Target, ribonuclease VapC from a PVC-group bacterium: MKLLDTSVLIHLQREWTRDEDGPVHAYLRDHGSEEFSISVITSLEFLEGYAQVAEGERFLEPFPQIEVTRGVARSASRIRRSLRQRGEMIGDFDILIAATALVAGVPLVTDNTQHFERVEGLVMERYR

Starting binder, a nanobody (VHH) numbered sequentially along this chain: EVQLVESGGGLVQAGGSLRLSCVASGITYKIKEDAWYRQPPGNERDWVATILLVVKRYADSVKGRFTVSRDNAKNTLYLQMNSLEPEDTATYYCWDYKNKIWGQGTLVTVSS

Predicted complex (target, then binder):
């Protein structure tokens, strides 16, 4: 199982809207036997862009959602403190997504490696 | 105008199989992303399966029993349903993500 970053879903939707077989579609095709999940934080960010929430929810249906548990919150607290001390802060939603991947013990699929590489112990994969 | 018509529903005994079809007309795009949903009596529509180009995704409740496929030459989406259980009883709908439209549905009844 791997966790998809919010930007991956946004890019997948764009490829689809534009009728393009782009890098996200190619990545999913190449990893067709793999299970992909998202954080509920990714659902928050993705659905925010929909006037009709049900449309966004249907797009998210293929992706199991991982909740923000107490364990994820504790992990996010440690990450945030570490990044602040190093002067390398990233967005709070990105911290929660990274914490979700760390607690679940799964790689994060993202194109935003410069932000997420600041998080110690996070395993990342790029889709392009 | 894009239209979707489902067929192949009916009454079947538990353990049986059915193959549903969804025929699309008026399609003008090459990247086809489609899904099957089902609505059990008195309940909300639930996701069943999605096909993204050639990549297939399934709800946990149907994984290993159901197979989604597409024949692009016929503009037809299929759902092969094996090892049917009474909880699979529902009206089955195809959904086209691009045009954001539903078909009219086909009823599947699985008797015990």
């Amino acid at each position: 199982m791997k966790l998809l970053d919010t930007s991956v879903l946004i890019h997948l939707q764009r490829e689809w809207t534009r009728d393009e077989d782009g890098p996200v579609h190619a990545y999913l095709r190449d990893h067709g036997s793999e299970e992909f999940s998202i954080s509920v934080i990714t659902s928050l960010e993705f659905l925010e862009g929909y006037a009709q929430v049900a449309e966004g929810e249907r797009f998210l249906e293929p992706f199991p959602q991982i909740e923000v548990t107490r364990g994820v919150a504790r992990s996010a607290s440690r990450i945030r403190r570490s990044l602040r001390q190093r002067g390398e802060m990233i967005g709070d939603f990105d911290i929660l997504i990274a914490a979700t991947a760390l607690v679940a013990g799964v790689p994060l699929v993202t194109d935003n490696t410069q932000h997420f590489e600041r998080v110690e112990g996070l395993v990342m994969e790029r889709y392009r | 105008e894009v239209q979707l018509v489902e067929s192949g529903g009916g009454l079947v005994q538990a353990g049986g199989s059915l193959r549903l079809s969804c025929v699309a007309s008026g399609i003008t795009y090459k990247i086809k992303e489609d899904a099957w949903y089902r609505q059990p009596p008195g309940n909300e529509r639930d996701w069943v399966a999605t096909i993204l180009l050639v990549v297939k995704r399934y709800a946990d409740s149907v994984k290993g029993r159901f197979t989604v496929s597409r024949d692009n030459a016929k503009n037809t989406l299929y759902l092969q349903m094996n090892s049917l259980e009474p909880e699979d009883t529902a009206t089955y709908y195809c959904w086209d993500y691009k045009n954001k439209i539903w078909g009219q549905g086909t009823l599947v009844t699985v008797s015990s």

Every structure and every effect on binding described here is computed, a reasonable guess from a structure prediction model rather than a measurement.

## Trial 1: isoleucine at 54

The parent sequence is the starting binder, and the replacement is isoleucine in place of Val54. This CDR2 valine packs against the target's Arg29. Let's talk about what the extra carbon does: it is predicted to hurt binding to the target. The model finds no dependable placement for the variant, so no new contacts can be read. The added bulk may be hard to fit here, though that is only an inference. The parent sequence stays.

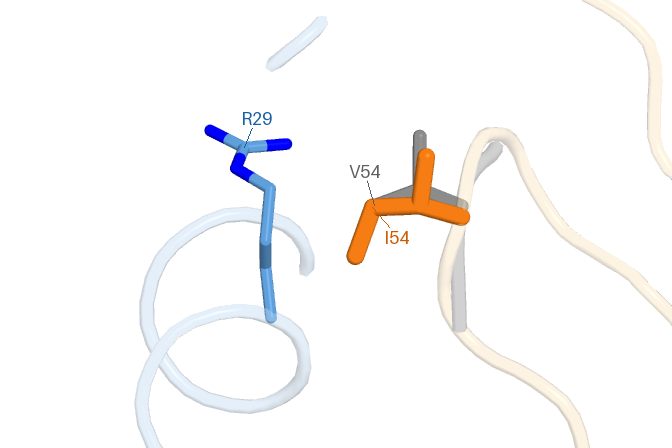
Isoleucine in place of Val54, laid onto the earlier pose, with the old side chain in gray, the new one in orange and the target's Arg29 in blue. Each close-up shows one of several predicted models, with close polar atoms joined by dashes; some don't hold up in repeat predictions, and the text doesn't count them.

## Trial 2: leucine at 31

The replacement is leucine in place of Ile31, in CDR1. The isoleucine's backbone hydrogen-bonds to the target's Asp19, and its side chain rests on Asp19 and Glu20. If I had to sum up the predicted effect in a word, it'd be neutral. Leu31 holds no lasting contact with the target in the new model, yet the ranking hardly moves. The contacts don't explain this result. The parent sequence is kept.

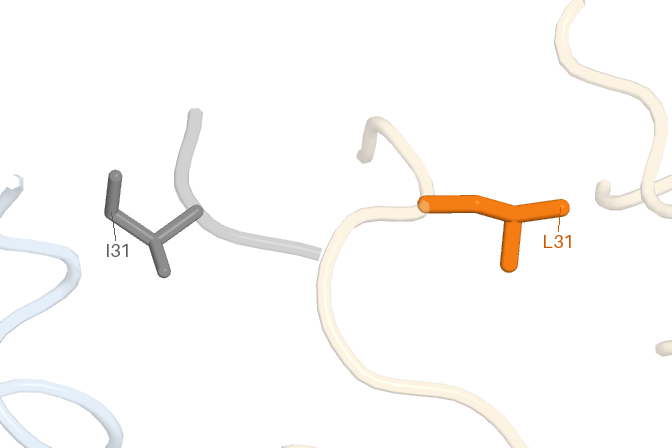
Leucine in place of Ile31, with the old binder laid onto the new pose and no target residue close enough to be drawn.

## Trial 3: serine at 97

The replacement is serine in place of Tyr97. This CDR3 tyrosine lies against the target's Trp16, Arg58 and Phe59, and its side chain hydrogen-bonds to the backbone of Arg58. Given serine here, the model would expect binding that is diminished. It offers no trustworthy pose from which to read new contacts. Serine keeps a hydroxyl but loses the aromatic ring and much of the reach, which probably costs the packing. The parent sequence is unchanged.

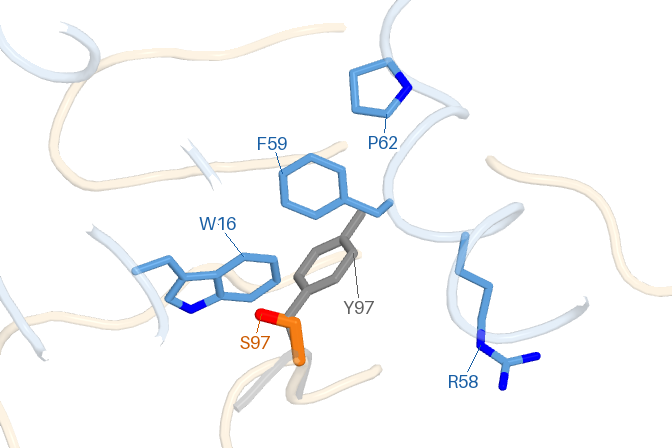
Serine in place of Tyr97, laid onto the earlier pose, near the target's Trp16, Arg58, Phe59 and Pro62.

## Trial 4: aspartate at 95

The replacement is aspartate in place of Trp95, another CDR3 residue, whose broad ring covers the target's Arg58. Mutant aspartate at 95; predicted target binding diminished. Again the variant's pose is too uncertain to show what Asp95 touches. Aspartate could in principle pair with an arginine, but it is far smaller than tryptophan, and the lost surface likely matters more. The parent sequence carries on.

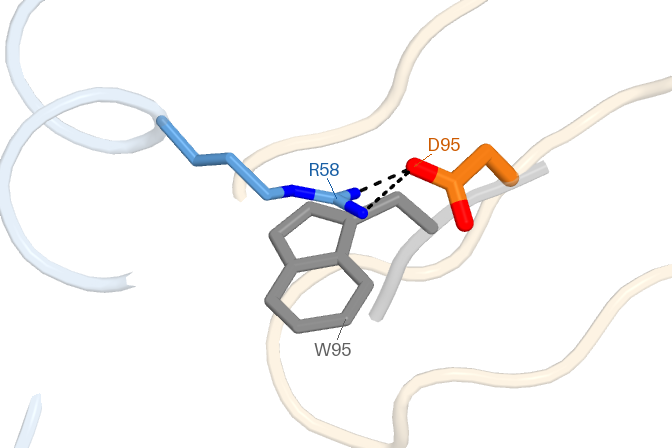
Aspartate in place of Trp95, near the target's Arg58.

## Trial 5: leucine at 98

The replacement is leucine in place of Lys98, in CDR3. In the parent model the lysine makes only marginal contact with the target's Trp16, Thr17 and Asp19. With leucine at 98, the binder likely ranks below the parent sequence. No reliable pose emerges, so the new contacts stay unknown. Leucine removes a positive charge close to the acidic Asp19, which is a plausible reason for the drop. The replacement is not carried forward.

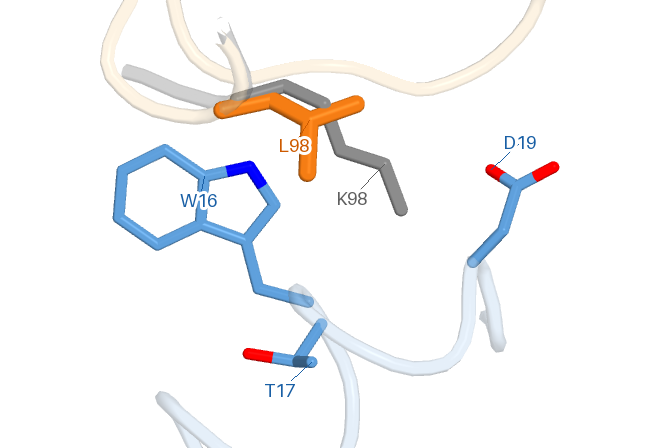
Leucine in place of Lys98, laid onto the earlier pose, near the target's Trp16, Thr17 and Asp19.

## Trial 6: histidine at 97

Position 97 returns with histidine in place of Tyr97. The tyrosine is still the one that packs on the target's Trp16, Arg58 and Phe59 and hydrogen-bonds to the backbone of Arg58. Let's talk about a smaller ring in that place: it is predicted to hurt binding to the target. The model cannot place this variant with confidence either. Histidine is aromatic but shorter, and it lacks tyrosine's hydroxyl, so a ring alone is probably not enough. The parent sequence stands.

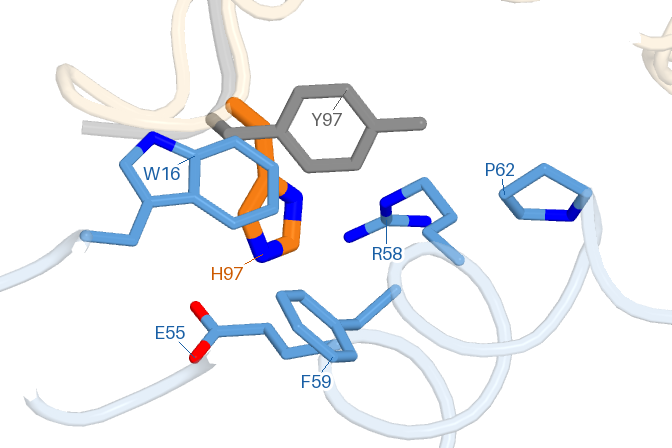
Histidine in place of Tyr97, near the target's Trp16, Glu55, Arg58, Phe59 and Pro62.

## Trial 7: alanine at 55

The replacement is alanine in place of Val55, a CDR2 residue that packs on the target's Leu28 and Arg29. If I had to sum up the predicted change in a word, it'd be worse. The pose is not firm enough to list contacts for Ala55. Alanine is smaller than valine and covers less greasy surface, which is the likely cost. The parent sequence remains the starting binder.

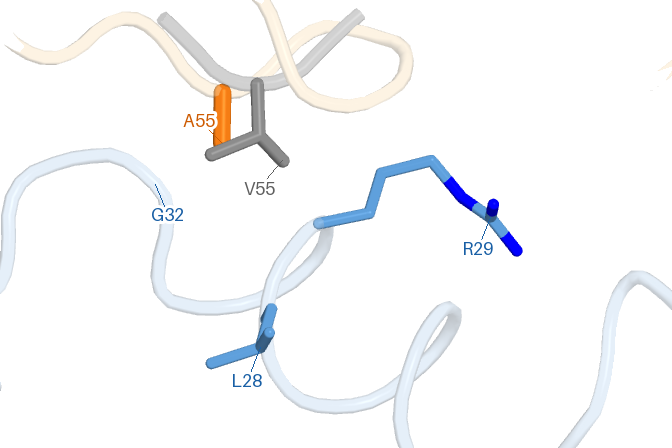
Alanine in place of Val55, near the target's Leu28, Arg29 and Gly32.

## Trial 8: threonine at 54

The replacement is threonine in place of Val54, the CDR2 residue that packs on the target's Arg29. Given threonine here, the model would expect binding that is improved. Oddly, Thr54 grazes Arg29 more lightly than valine does, so the contacts don't account for the gain. Threonine is close to valine in size and more polar, which may suit an exposed spot. It is carried forward, and the parent sequence now has Thr54.

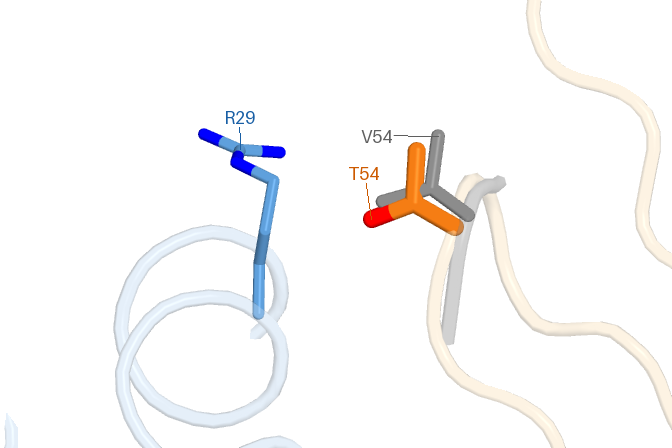
Threonine in place of Val54, near the target's Arg29.

## Trial 9: asparagine at 57

The replacement is asparagine in place of Arg57, at the end of CDR2, where the arginine packs on the target's Pro62. Mutant asparagine at 57; predicted target binding enhanced, and by a large margin. The Asn57 side chain hydrogen-bonds to the backbone of Glu61, its own backbone pairs with that of Pro62, and it packs along Pro62, Phe63 and Pro64. The whole pose shifts too: Ile31 leaves Asp19, Glu20 and Asp21 for Glu15 and Trp16, while Lys30 packs on Asp19. A short, polar, uncharged side chain probably fits this stretch better than a long charged one. Asn57 joins the parent sequence.

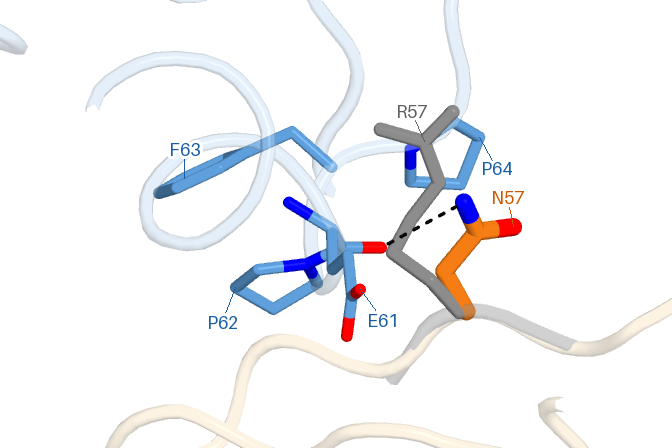
Asparagine in place of Arg57, with the old binder laid onto the new pose, near the target's Glu61, Pro62, Phe63 and Pro64.

## Trial 10: arginine at 30

The replacement is arginine in place of Lys30, in CDR1. The lysine packs on the target's Asp19, and its backbone hydrogen-bonds to the same residue. With arginine at 30, the binder likely ranks alongside the parent sequence. The backbone bond survives, and the Arg30 side chain adds a salt bridge to Asp19 and a hydrogen bond to that residue's backbone. Meanwhile Lys98 loses its own salt bridge to Asp19, and Ile31 trades Glu15 for Asp19 and Glu20. One positive charge may simply be standing in for another. The parent sequence keeps Lys30.

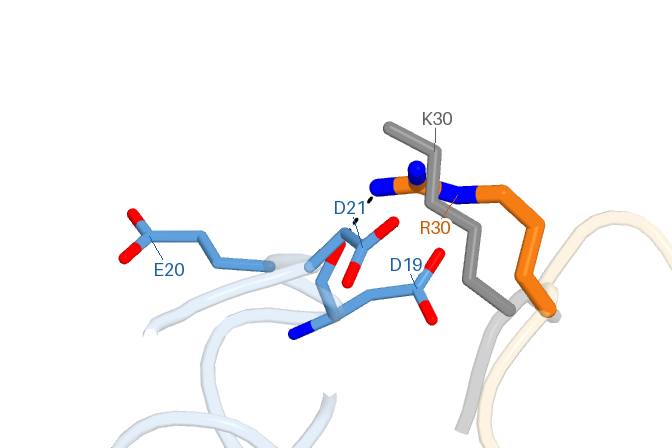
Arginine in place of Lys30, near the target's Asp19, Glu20 and Asp21.

## Trial 11: phenylalanine at 50

The replacement is phenylalanine in place of Thr50, in CDR2. The threonine hydrogen-bonds to the target's Glu61 and packs on Glu61 and Pro62. Let's talk about a large ring here: it is predicted to hurt binding to the target badly. Phe50 still packs on Pro62 but drops Glu61, and the pose shifts. Ile31 leaves Glu15 and Trp16 for Asp21, and Glu33 comes off Pro62, while Trp47 gains Pro62 and Leu52 gains Leu28. Phenylalanine is bulky and its side chain cannot hydrogen-bond to Glu61, which probably explains much of the loss. Thr50 stays.

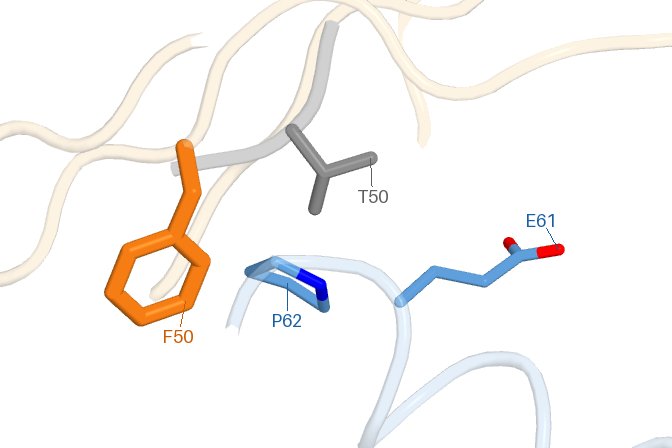
Phenylalanine in place of Thr50, near the target's Glu61 and Pro62.

## Trial 12: valine at 54

The replacement is valine in place of Thr54, which restores the starting residue in the shifted pose. There the threonine's side chain hydrogen-bonds to the backbone of the target's Leu28 and packs on Gly32. If I had to sum up the predicted effect in a word, it'd be neutral. Val54 gives up that bond and packs on Leu28, Gly32 and Phe36 instead, while neighboring Val55 loses its touch on Pro62. Greasy contact likely makes up for the missing hydrogen bond. The parent sequence keeps Thr54.

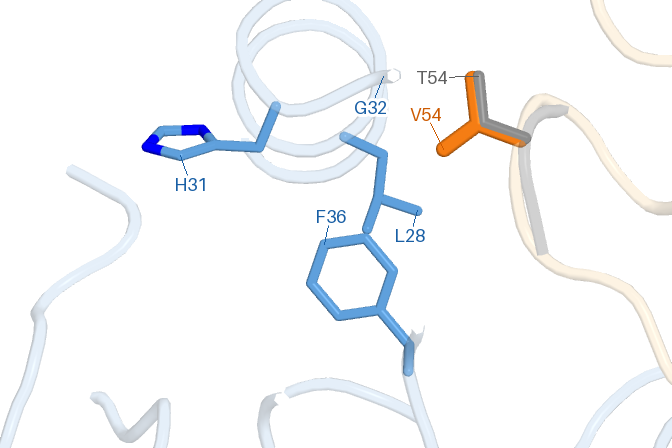
Valine in place of Thr54, near the target's Leu28, His31, Gly32 and Phe36.

## Trial 13: isoleucine at 35

The replacement is isoleucine in place of Ala35, at the end of CDR1, where the alanine only brushes the target's Glu61. Given isoleucine here, the model would expect binding that is much diminished. Ile35 brushes Glu61 just as lightly, so the changes lie elsewhere. Tyr37 loses its hydrogen bond to Glu61, Glu33 comes away from Trp16, and Ile31 swaps Glu15 for Asp19 and Glu20. Tyr97 does gain a hydrogen bond to the backbone of Glu55. The larger side chain may be crowding its neighbors in the binder. Ala35 is retained.

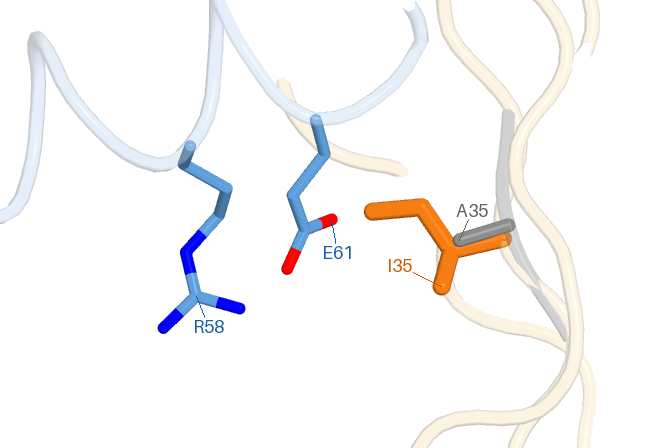
Isoleucine in place of Ala35, near the target's Arg58 and Glu61.

## Trial 14: histidine at 33

The replacement is histidine in place of Glu33, a CDR1 residue that packs on the target's Trp16 and Pro62. Mutant histidine at 33; predicted target binding diminished. His33 keeps those contacts and adds Phe59, and Lys100 gains a salt bridge to Glu55. Against that, Asn57 loses its backbone pairing with Pro62 and its packing on Phe63, and Lys98 loses its salt bridge to Asp19. Those losses elsewhere probably outweigh the local gain. Glu33 stays in the parent sequence.

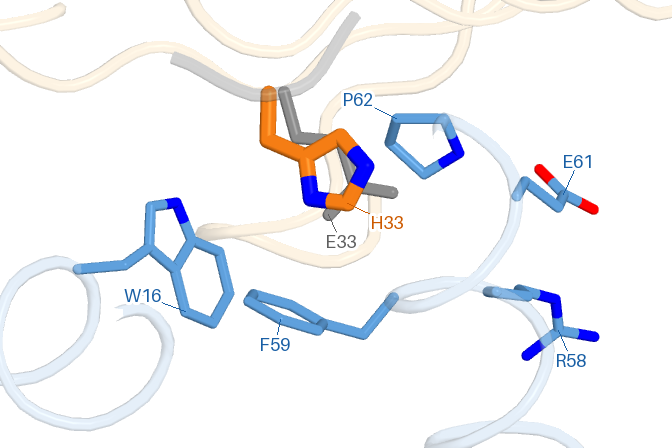
Histidine in place of Glu33, near the target's Trp16, Arg58, Phe59, Glu61 and Pro62.

## Trial 15: alanine at 54

The replacement is alanine in place of Thr54, whose side chain hydrogen-bonds to the backbone of the target's Leu28 and packs on Gly32. With alanine at 54, the binder likely ranks alongside the parent sequence. Ala54 loses the hydrogen bond and packs on Leu28, Gly32 and Phe36, as valine does. In this pose the bond seems to add little that modest greasy contact cannot replace. Thr54 is kept.

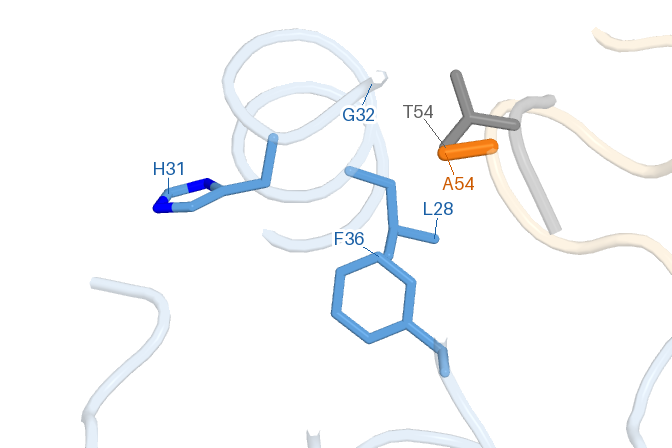
Alanine in place of Thr54, near the target's Leu28, His31, Gly32 and Phe36.

## Trial 16: glycine at 52

The replacement is glycine in place of Leu52. This CDR2 leucine packs on the target's Leu12, Phe59, Pro62 and Phe63. Let's talk about removing it: that is predicted to hurt binding to the target severely. Gly52 keeps no lasting contact, and the pose shifts. Ile31 leaves Glu15 for Asp19, Glu20 and Asp21, Glu33 comes off Pro62, and Trp47 loses its hydrogen bond to Glu61. With no side chain, glycine leaves that greasy surface uncovered, the likely root of the loss. Leu52 stays.

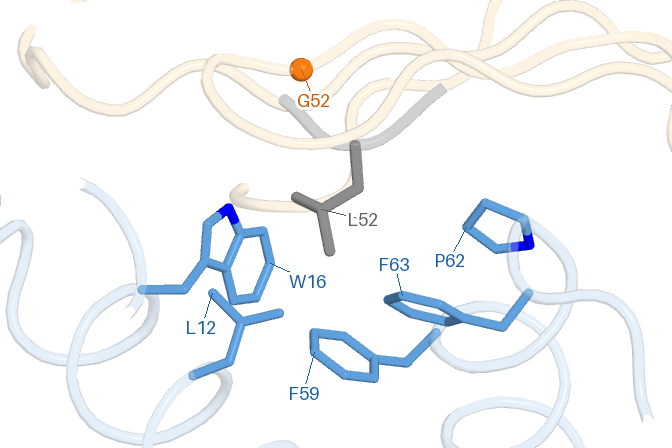
Glycine in place of Leu52, near the target's Leu12, Trp16, Phe59, Pro62 and Phe63.

## Trial 17: isoleucine at 53

The replacement is isoleucine in place of Leu53, in CDR2, where the leucine packs on the target's His25 and Leu28. If I had to sum up the predicted change in a word, it'd be better. Ile53 holds His25 and Leu28 and also reaches Arg29. The two side chains are equally greasy and differ only in where they branch, so shape is the likely source of the gain. The parent sequence now carries Ile53 alongside Thr54 and Asn57.

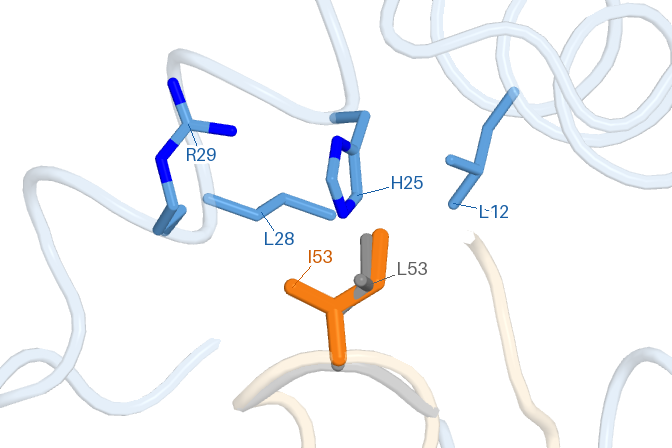
Isoleucine in place of Leu53, near the target's Leu12, His25, Leu28 and Arg29.

## Trial 18: histidine at 33, again

Histidine in place of Glu33 is tried once more, now beside Ile53. The glutamate packs on the target's Trp16, Phe59 and Pro62. Given histidine here, the model would expect binding that is diminished. His33 touches the same residues, but Asn57 again loses its backbone pairing with Pro62 and its packing on Phe63, and Lys98 its salt bridge to Asp19. As before, the cost probably lies in those neighbors. The parent sequence keeps Glu33.

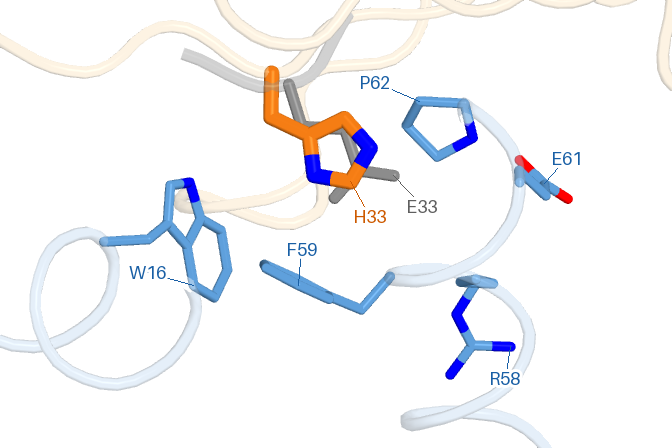
Histidine in place of Glu33 in the newer parent, near the target's Trp16, Arg58, Phe59, Glu61 and Pro62.

## Trial 19: glutamate at 57

The replacement is glutamate in place of Asn57. The asparagine's side chain hydrogen-bonds to the backbone of the target's Glu61, its backbone pairs with Pro62, and it packs on Pro62, Phe63 and Pro64. Mutant glutamate at 57; predicted target binding strongly diminished. No dependable pose comes back, so the new contacts are unknown. Glutamate is longer and puts a negative charge close to Glu61, which likely repels it. Asn57 stays.

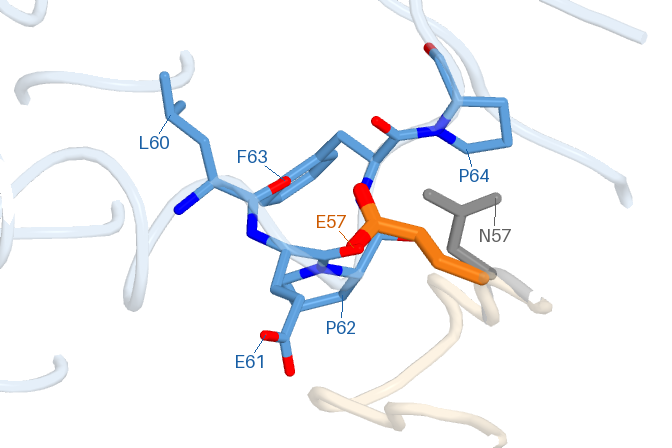
Glutamate in place of Asn57, laid onto the earlier pose, near the target's Leu60, Glu61, Pro62, Phe63 and Pro64.

## The best design

The best design differs from the starting binder by Ile53, Thr54 and Asn57, and is predicted to bind far better: EVQLVESGGGLVQAGGSLRLSCVASGITYKIKEDAWYRQPPGNERDWVATILITVKNYADSVKGRFTVSRDNAKNTLYLQMNSLEPEDTATYYCWDYKNKIWGQGTLVTVSS

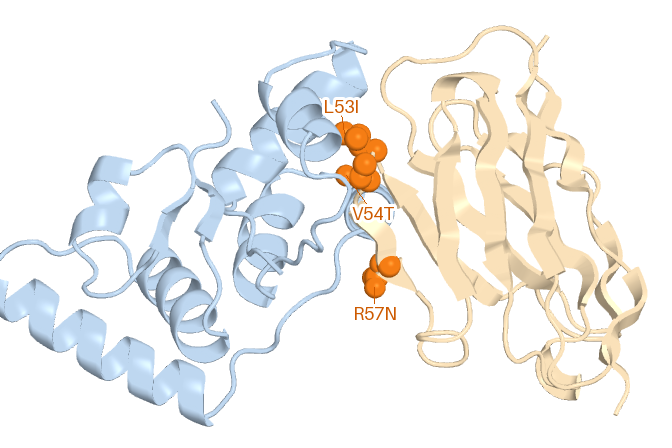
The whole final complex, with the target in pale blue, the binder in pale orange and the side chains that differ from the start as orange spheres.

## What this target wants

The predictions favor a binder that leans on CDR2. Position 57 matters most among the gains: it wants asparagine, short and uncharged, against the target's Glu61 to Pro64 stretch, and both arginine and glutamate rank far lower. Position 50 wants a small side chain that can hydrogen-bond to Glu61, not a large ring. Position 52 needs a greasy side chain over Phe59, Pro62 and Phe63, and glycine is to be avoided. Isoleucine is favored over leucine at 53, by His25, Leu28 and Arg29. Position 54 is forgiving once Asn57 is present, with threonine, valine and alanine about equal; isoleucine did poorly there, but only in the original pose.

In CDR1, glutamate is favored over histidine at 33, and alanine over isoleucine at 35. Either lysine or arginine serves at 30, beside the acidic Asp19.

Other lessons are less certain, because they were tested only before the pose shifted. They favor valine over alanine at 55, tyrosine at 97 over serine or histidine, and lysine over leucine at 98, where the final model shows a salt bridge to Asp19. Trp95 is favored over aspartate, yet it has no notable target contact in the final model. Leucine at 31 looked neutral, but Ile31 has since moved onto Glu15 and Trp16, so that result may not carry over. Tyr37 and Trp47 hydrogen-bond to Glu61 in the final model and were never varied, so keeping them is the cautious choice.